# Mutating an antibody Fv against a bacterial FeoA domain protein

Target, a bacterial FeoA domain protein: MSLTDVQGGKRVRFVAVDGGRVLQGRLAALGLVPGAEIQVVQNEGRGPVILSVGSSRMALGRGMADKILVI

Starting Fv, numbered sequentially along each chain: VH: EVQLVESGGGVVQPGGSLRLSCAASGFPFEETFMHWVRQAPGKGLEWVSVIASFGDISYYADSVKGRFSISRDDSKNSLYLQMNSLRTEDTALYYCAKQKFPPRIRGGRRRSVLAVWGQGTTVTVSS VL: QSVLTQPPSASGTPGQRVTISCSGSSSIIGRYGINWYQQLPGTAPKLLIYSDNKRASGVPDRFSGSKSGTSASLAISGLQSEDEADYYCAAIDNSFRGVFGGGTKLTVL

In silico complex, binder last:
Amino acid sequence: MSLTDVQGGKRVRFVAVDGGRVLQGRLAALGLVPGAEIQVVQNEGRGPVILSVGSSRMALGRGMADKILVI
Amino acid sequence: EVQLVESGGGVVQPGGSLRLSCAASGFPFEETFMHWVRQAPGKGLEWVSVIASFGDISYYADSVKGRFSISRDDSKNSLYLQMNSLRTEDTALYYCAKQKFPPRIRGGRRRSVLAVWGQGTTVTVSS
Amino acid sequence: QSVLTQPPSASGTPGQRVTISCSGSSSIIGRYGINWYQQLPGTAPKLLIYSDNKRASGVPDRFSGSKSGTSASLAISGLQSEDEADYYCAAIDNSFRGVFGGGTKLTVL
């Protein structure tokens, strides 16, 4: 599923990006690597998806979040 | 034009090993989830394994878990299936297939499909 | 036993409309996109329908898909002799695992 399908308060694992090498590299620099655990802090169905990876917290626009594939 | 060409099939005895290959062209292979699907003679399609893009995250059907290993070499646009401890029930035509993520349906979830298939390579396991 | 259930066979005469059903639990049929594949004799499967009702490129509009509750259907109108093939419904689950129906052999009489 994509990150935009994940309810706030859930934990998921990063699998891949639906995108090219440039996007893959940018997400890896943010700690979004294969197998990384993601805590979805907030997803209200509109606006950015707020997530935590390790001790870092970040906001992703919905277009970007939709390209992040998780389980 | 997208092309997938499987090879490496053959005849082996139970307990033997084979390594299947799938040569891919016409699409950005490293960005693509790839699958193996098999079809026993006169039977239906059975999903075997998937490997994610940009890495080595993989999943297996329960019937092959622990015996089969999917891998990829993005520099060669190649997908592999290492098959160990082969059994007679592994006899089948083995296809590689390219996954696609169609555009999200408004208000719906992300969807997935095996969009393009190779011609298959035959594996026969007999004593 | 397959998680997606199809009748093992179907038949029709040229010009008729036939339907092939695909039954499953609401947790599969209602959750995932249902895809349909055509497998002509001696050939690899070919995508016909994806995301329940979208035709793949080059597929004639006489092929259509639908979904309701615990069932999906492939409909073929204006049946032609070249439509004689095996047909599979399928899905990819949230863990990227493939699921196939048992297949339906369509005979054109």

All structures and outcomes here were predicted by a model, not measured in experiments.

## Around the target's terminal residues

Step 1 combined heavy-chain F101S with light-chain S95G, and the predicted interaction with the target suffered badly. Phe101 in CDR-H3 had rested against target Asp18 and Leu69, while Ser95 in CDR-L3 had only grazed target Ile71. The variant could not be placed reliably. Losing the aromatic cover over Leu69 was a plausible cause, but the mutations were not tested separately.

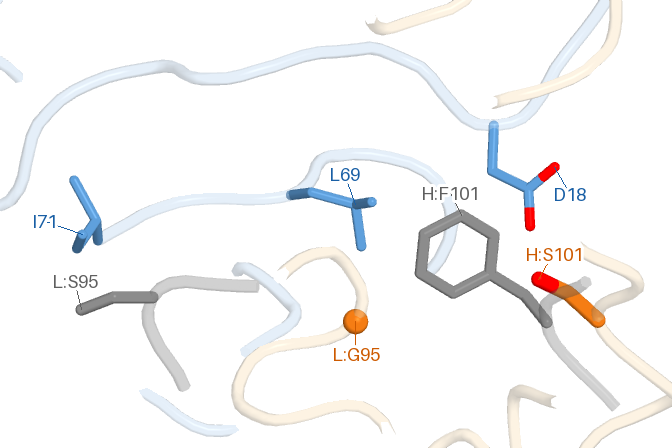
Heavy-chain F101S and light-chain S95G near target Asp18, Leu69 and Ile71, with old side chains gray, new ones orange and target residues blue. These views use one predicted model apiece and draw its polar contacts as dashes; the description keeps to bonds found in a majority of the models.

In step 2, modelled binding after heavy-chain Y59H and G108P was far worse than that of the incumbent, still the starting design. Tyr59 in CDR-H2 had leaned on target Ile71, and Gly108 in CDR-H3 had brushed target Asp5. No dependable complex emerged. Histidine offers less nonpolar surface and proline restricts the backbone, so either could have been responsible.

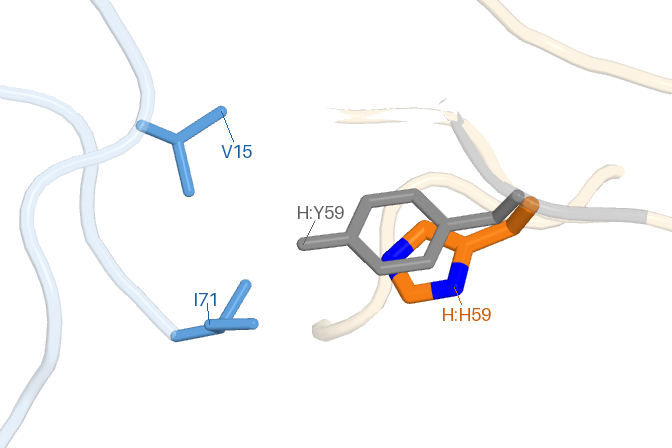
Heavy-chain Y59H, overlaid on the earlier pose, with target Val15 and Ile71.

Step 3 introduced light-chain N94D and G98A, for which the model reported improved binding. Like the asparagine before it, Asp94 lay against target Met1, but it added a hydrogen bond between the two backbones. Neither glycine nor alanine at position 98 kept a steady target contact. The pair may have settled CDR-L3 into a more suitable shape, and both mutations were carried forward.

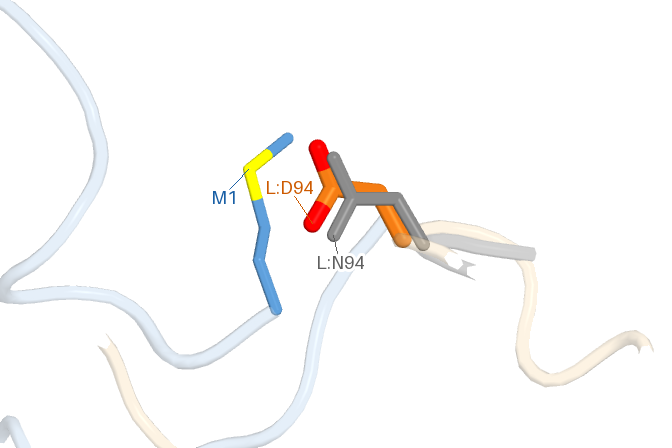
Light-chain N94D beside target Met1.

Step 4 tried light-chain D94Y, which, from what the model said, likely diminished binding. Tyrosine kept both the packing and the backbone hydrogen bond with target Met1, so the contacts did not explain the decline. Asp94 stayed.

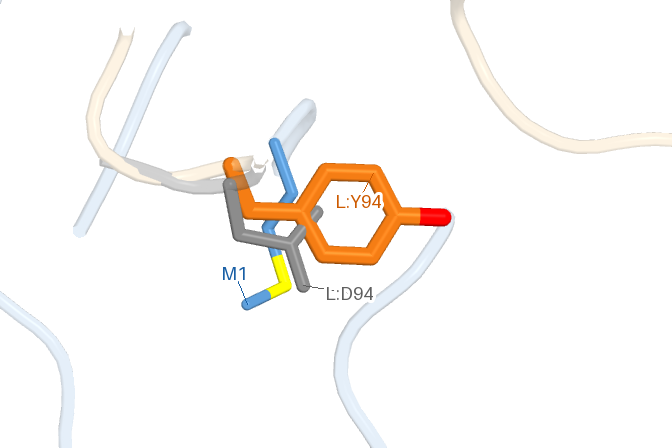
Light-chain D94Y beside target Met1.

## The surface around target Val15, Pro34 and Ile71

In step 5, heavy-chain G55S produced tighter predicted binding than the incumbent. Gly55 in CDR-H2 had made no lasting contact, whereas serine reached target Pro34. A small side chain apparently filled a little free space there, outweighing the loss of contact between light-chain Phe96 and target Ile71. G55S joined the incumbent.

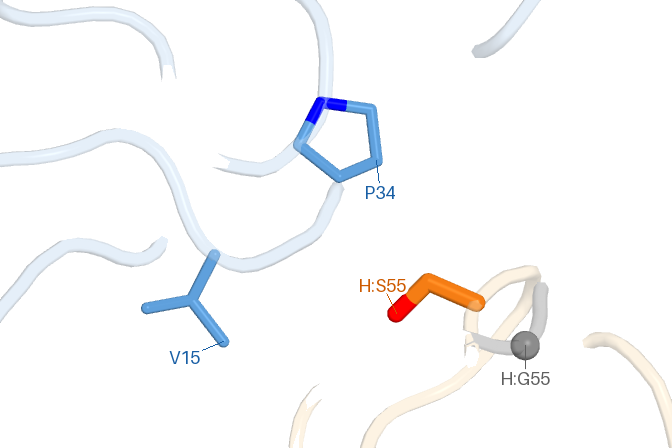
Heavy-chain G55S with target Val15 and Pro34.

Step 6 paired heavy-chain E30V with light-chain F96G, and the computed interaction suffered severely. Glu30 in CDR-H1 had formed a salt bridge with target Arg21, and Phe96 had covered target Val15 and Leu69. With the charge and the ring both gone, the model found no convincing arrangement, leaving the share of each loss unknown.

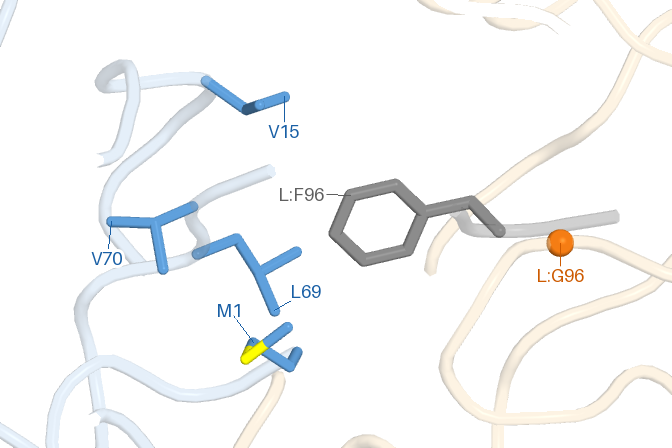
Light-chain F96G with target Met1, Val15, Leu69 and Val70.

In step 7, expected binding after light-chain F96Y was on par with that of the incumbent. Tyrosine still touched target Val15, exchanged Leu69 for Val70, and hydrogen-bonded to the backbone of target Met1 and Val70. Meanwhile, heavy-chain Phe101 lost its contact with target Asp18. The gains and losses seemed to cancel, and Phe96 was retained.

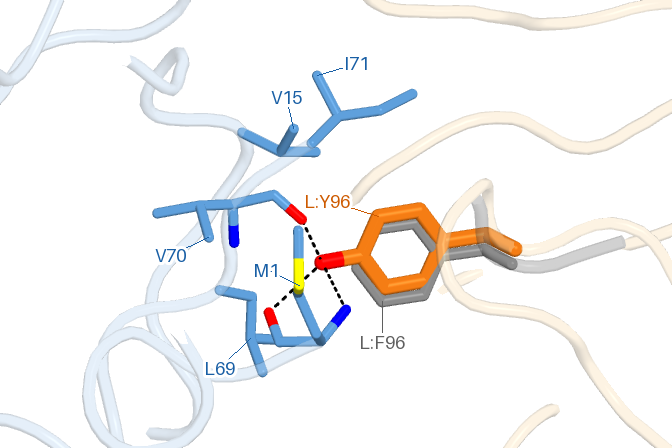
Light-chain F96Y with target Met1, Val15, Leu69, Val70 and Ile71.

Step 8 made heavy-chain F33P and S55P, and the model returned greatly impaired binding. Phe33 in CDR-H1 had sat on a nonpolar patch formed by target Val15, Ala16 and Leu69; proline merely skimmed Ala16. Pro55 gave up serine's contact with target Pro34, and heavy-chain Ile57 lost Pro34 too. Heavy-chain Phe54 traded target Gly20 and Arg21 for Phe14, while heavy-chain Glu30 gained packing against Arg21. This suggested a shift in how the loops sat, attributable to neither proline alone.

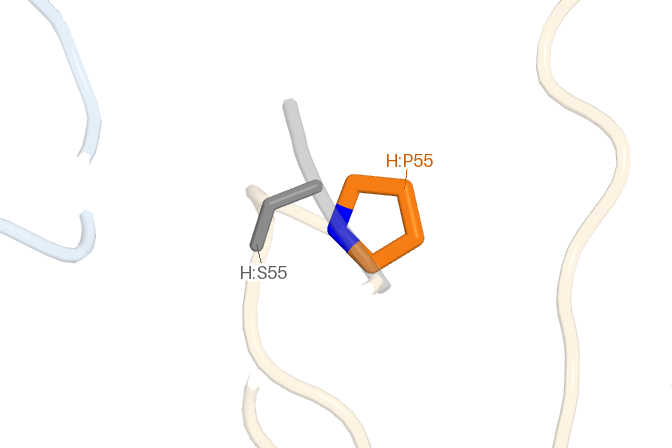
Heavy-chain S55P, with the old binder overlaid on the new pose and no target residue near enough to draw.

Step 9 tested light-chain S95R, which the model suggested had little effect on binding. Both serine and arginine lay against target Ile71, and heavy-chain Glu31 picked up a contact with target Gly19. The new charge found no partner on the target, which may be why it brought no benefit. Ser95 remained.

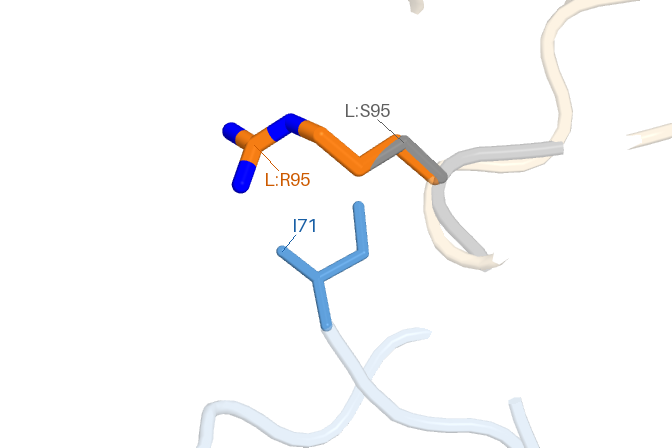
Light-chain S95R beside target Ile71.

## The heavy-chain loops

In step 10, heavy-chain R110A gave much looser predicted binding than the incumbent. Arg110 in CDR-H3 had formed salt bridges with target Asp18 and Asp66 and a hydrogen bond to the Asp66 backbone. It had also touched target Ser2 and bonded to Asp5 through its own backbone. The alanine variant had no trustworthy placement, probably because a methyl group has neither the reach nor the charge to engage these aspartates.

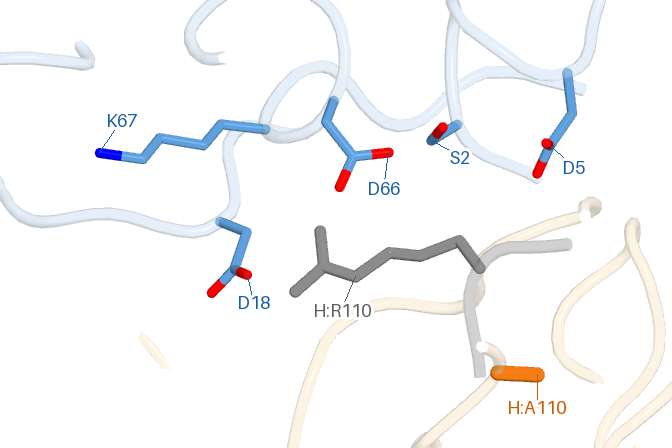
Heavy-chain R110A, overlaid on the earlier pose, with target Ser2, Asp5, Asp18, Asp66 and Lys67.

Step 11 brought in heavy-chain F33K, and the modelled interaction deteriorated sharply. The ring's contacts with target Val15, Ala16 and Leu69 gave way to an uncertain complex. Lysine would presumably have buried a charge against side chains unable to compensate for it.

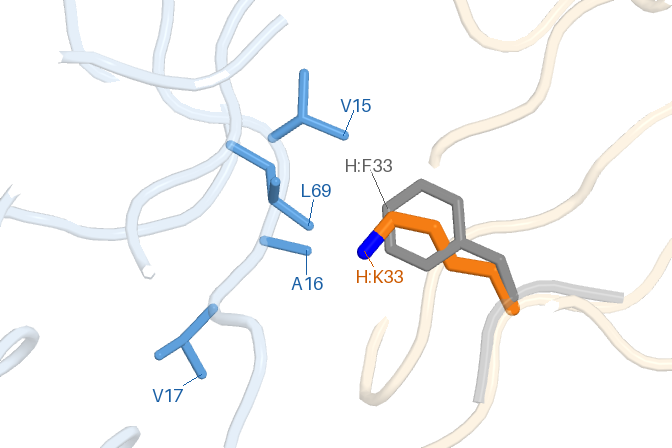
Heavy-chain F33K, overlaid on the earlier pose, with target Val15, Ala16, Val17 and Leu69.

In step 12, computed binding after heavy-chain F33Y was far worse than that of the incumbent. Tyrosine added only a hydroxyl to the ring that had covered target Val15, Ala16 and Leu69, yet no reliable binding mode remained. Together with the lysine and proline variants, this suggested a snug nonpolar site with little tolerance for altered shape or polarity. Phe33 was kept.

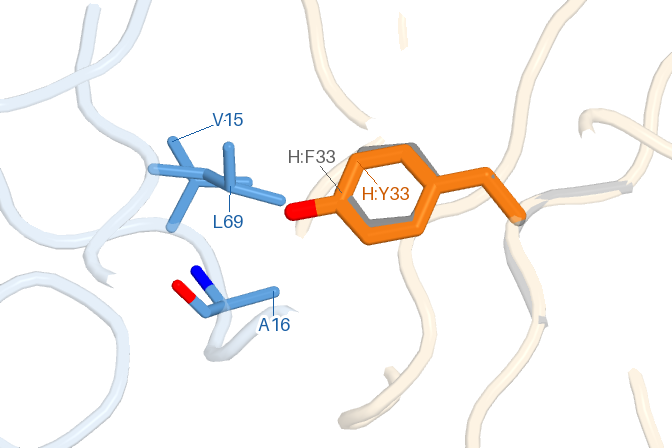
Heavy-chain F33Y, overlaid on the earlier pose, with target Val15, Ala16 and Leu69.

Step 13 tried heavy-chain S55F, which by the model's account likely weakened binding a great deal. Serine had fitted against target Pro34, but the phenylalanine variant could not be positioned with confidence. The space that accepted serine was probably too small for a ring, and Ser55 stayed.

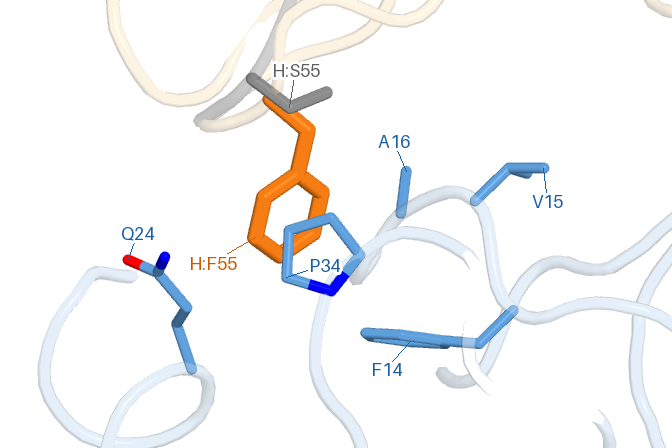
Heavy-chain S55F with target Phe14, Val15, Ala16, Gln24 and Pro34.

In step 14, heavy-chain P102L yielded tighter predicted binding than the incumbent. Neither residue at this CDR-H3 position touched the target consistently. Elsewhere, heavy-chain Phe54 lost target Val17, and heavy-chain Arg110 lost its contact with target Ser2 and its backbone hydrogen bond to Asp5. These changes did not account for the gain, although removing proline might have relaxed the loop. P102L was carried forward.

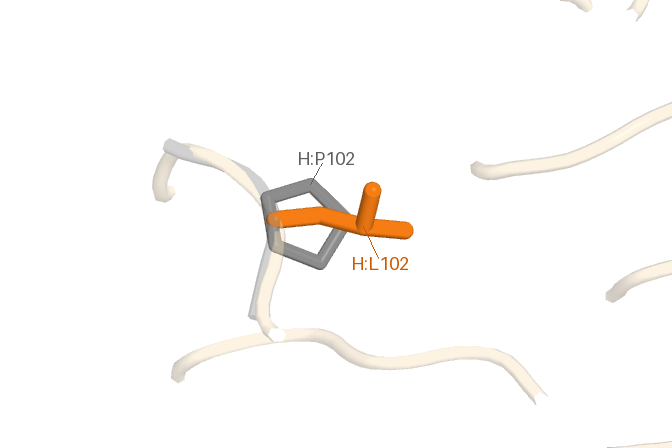
Heavy-chain P102L, with no target residue near enough to draw.

Step 15 introduced heavy-chain S53D, for which the model indicated severely impaired binding. Ser53 in CDR-H2 had lightly touched target Ala16 and Val17, and the aspartate variant had no well-defined position on the target. A larger, charged group was probably hard to accommodate beside this nonpolar strand.

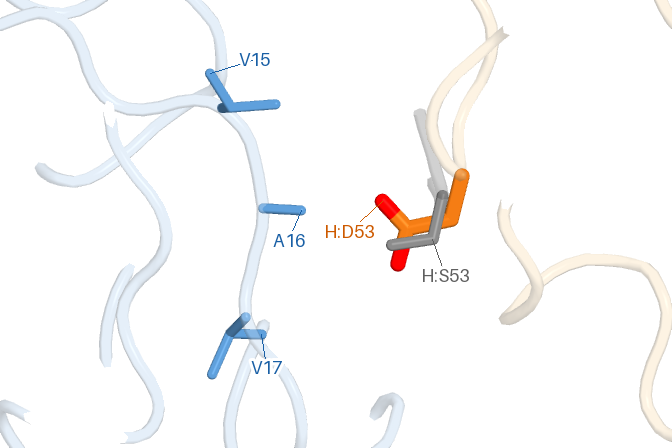
Heavy-chain S53D with target Val15, Ala16 and Val17.

## The whole interface

The best design carried heavy-chain G55S and P102L with light-chain N94D and G98A. It was predicted to bind far better than the starting Fv, and its interface was modelled with confidence.

Final Fv: VH: EVQLVESGGGVVQPGGSLRLSCAASGFPFEETFMHWVRQAPGKGLEWVSVIASFSDISYYADSVKGRFSISRDDSKNSLYLQMNSLRTEDTALYYCAKQKFLPRIRGGRRRSVLAVWGQGTTVTVSS VL: QSVLTQPPSASGTPGQRVTISCSGSSSIIGRYGINWYQQLPGTAPKLLIYSDNKRASGVPDRFSGSKSGTSASLAISGLQSEDEADYYCAAIDDSFRAVFGGGTKLTVL

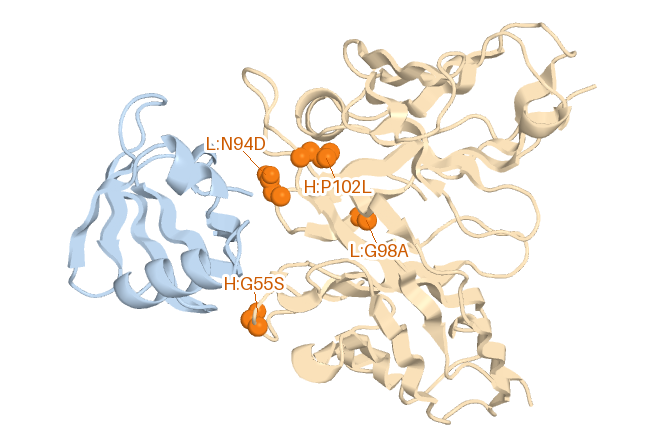
The final complex, with the target pale blue, the binder pale orange and side chains that differ from the start as orange spheres.

The predictions favored aromatic cover over target Val15, Ala16, Leu69 and Ile71. The clearest case was phenylalanine at heavy-chain position 33. Heavy-chain Tyr59 and Phe101 and light-chain Phe96 also lined this surface, though their large losses came only in paired mutations, and position 96 accepted tyrosine.

They also favored complementary charges, especially heavy-chain Arg110 against target Asp18. Heavy-chain Arg104 paired with target Asp5 and Asp66, and heavy-chain Glu30 with target Arg21, but neither was tested alone.

Around this core, the model preferred a small serine at heavy-chain position 55, leucine over proline at heavy-chain 102, and light-chain Asp94 together with Ala98. It disfavored lysine or tyrosine at heavy-chain 33, aspartate at heavy-chain 53, a bulky ring at heavy-chain 55 or light-chain 94, and trimming heavy-chain Arg110 to alanine.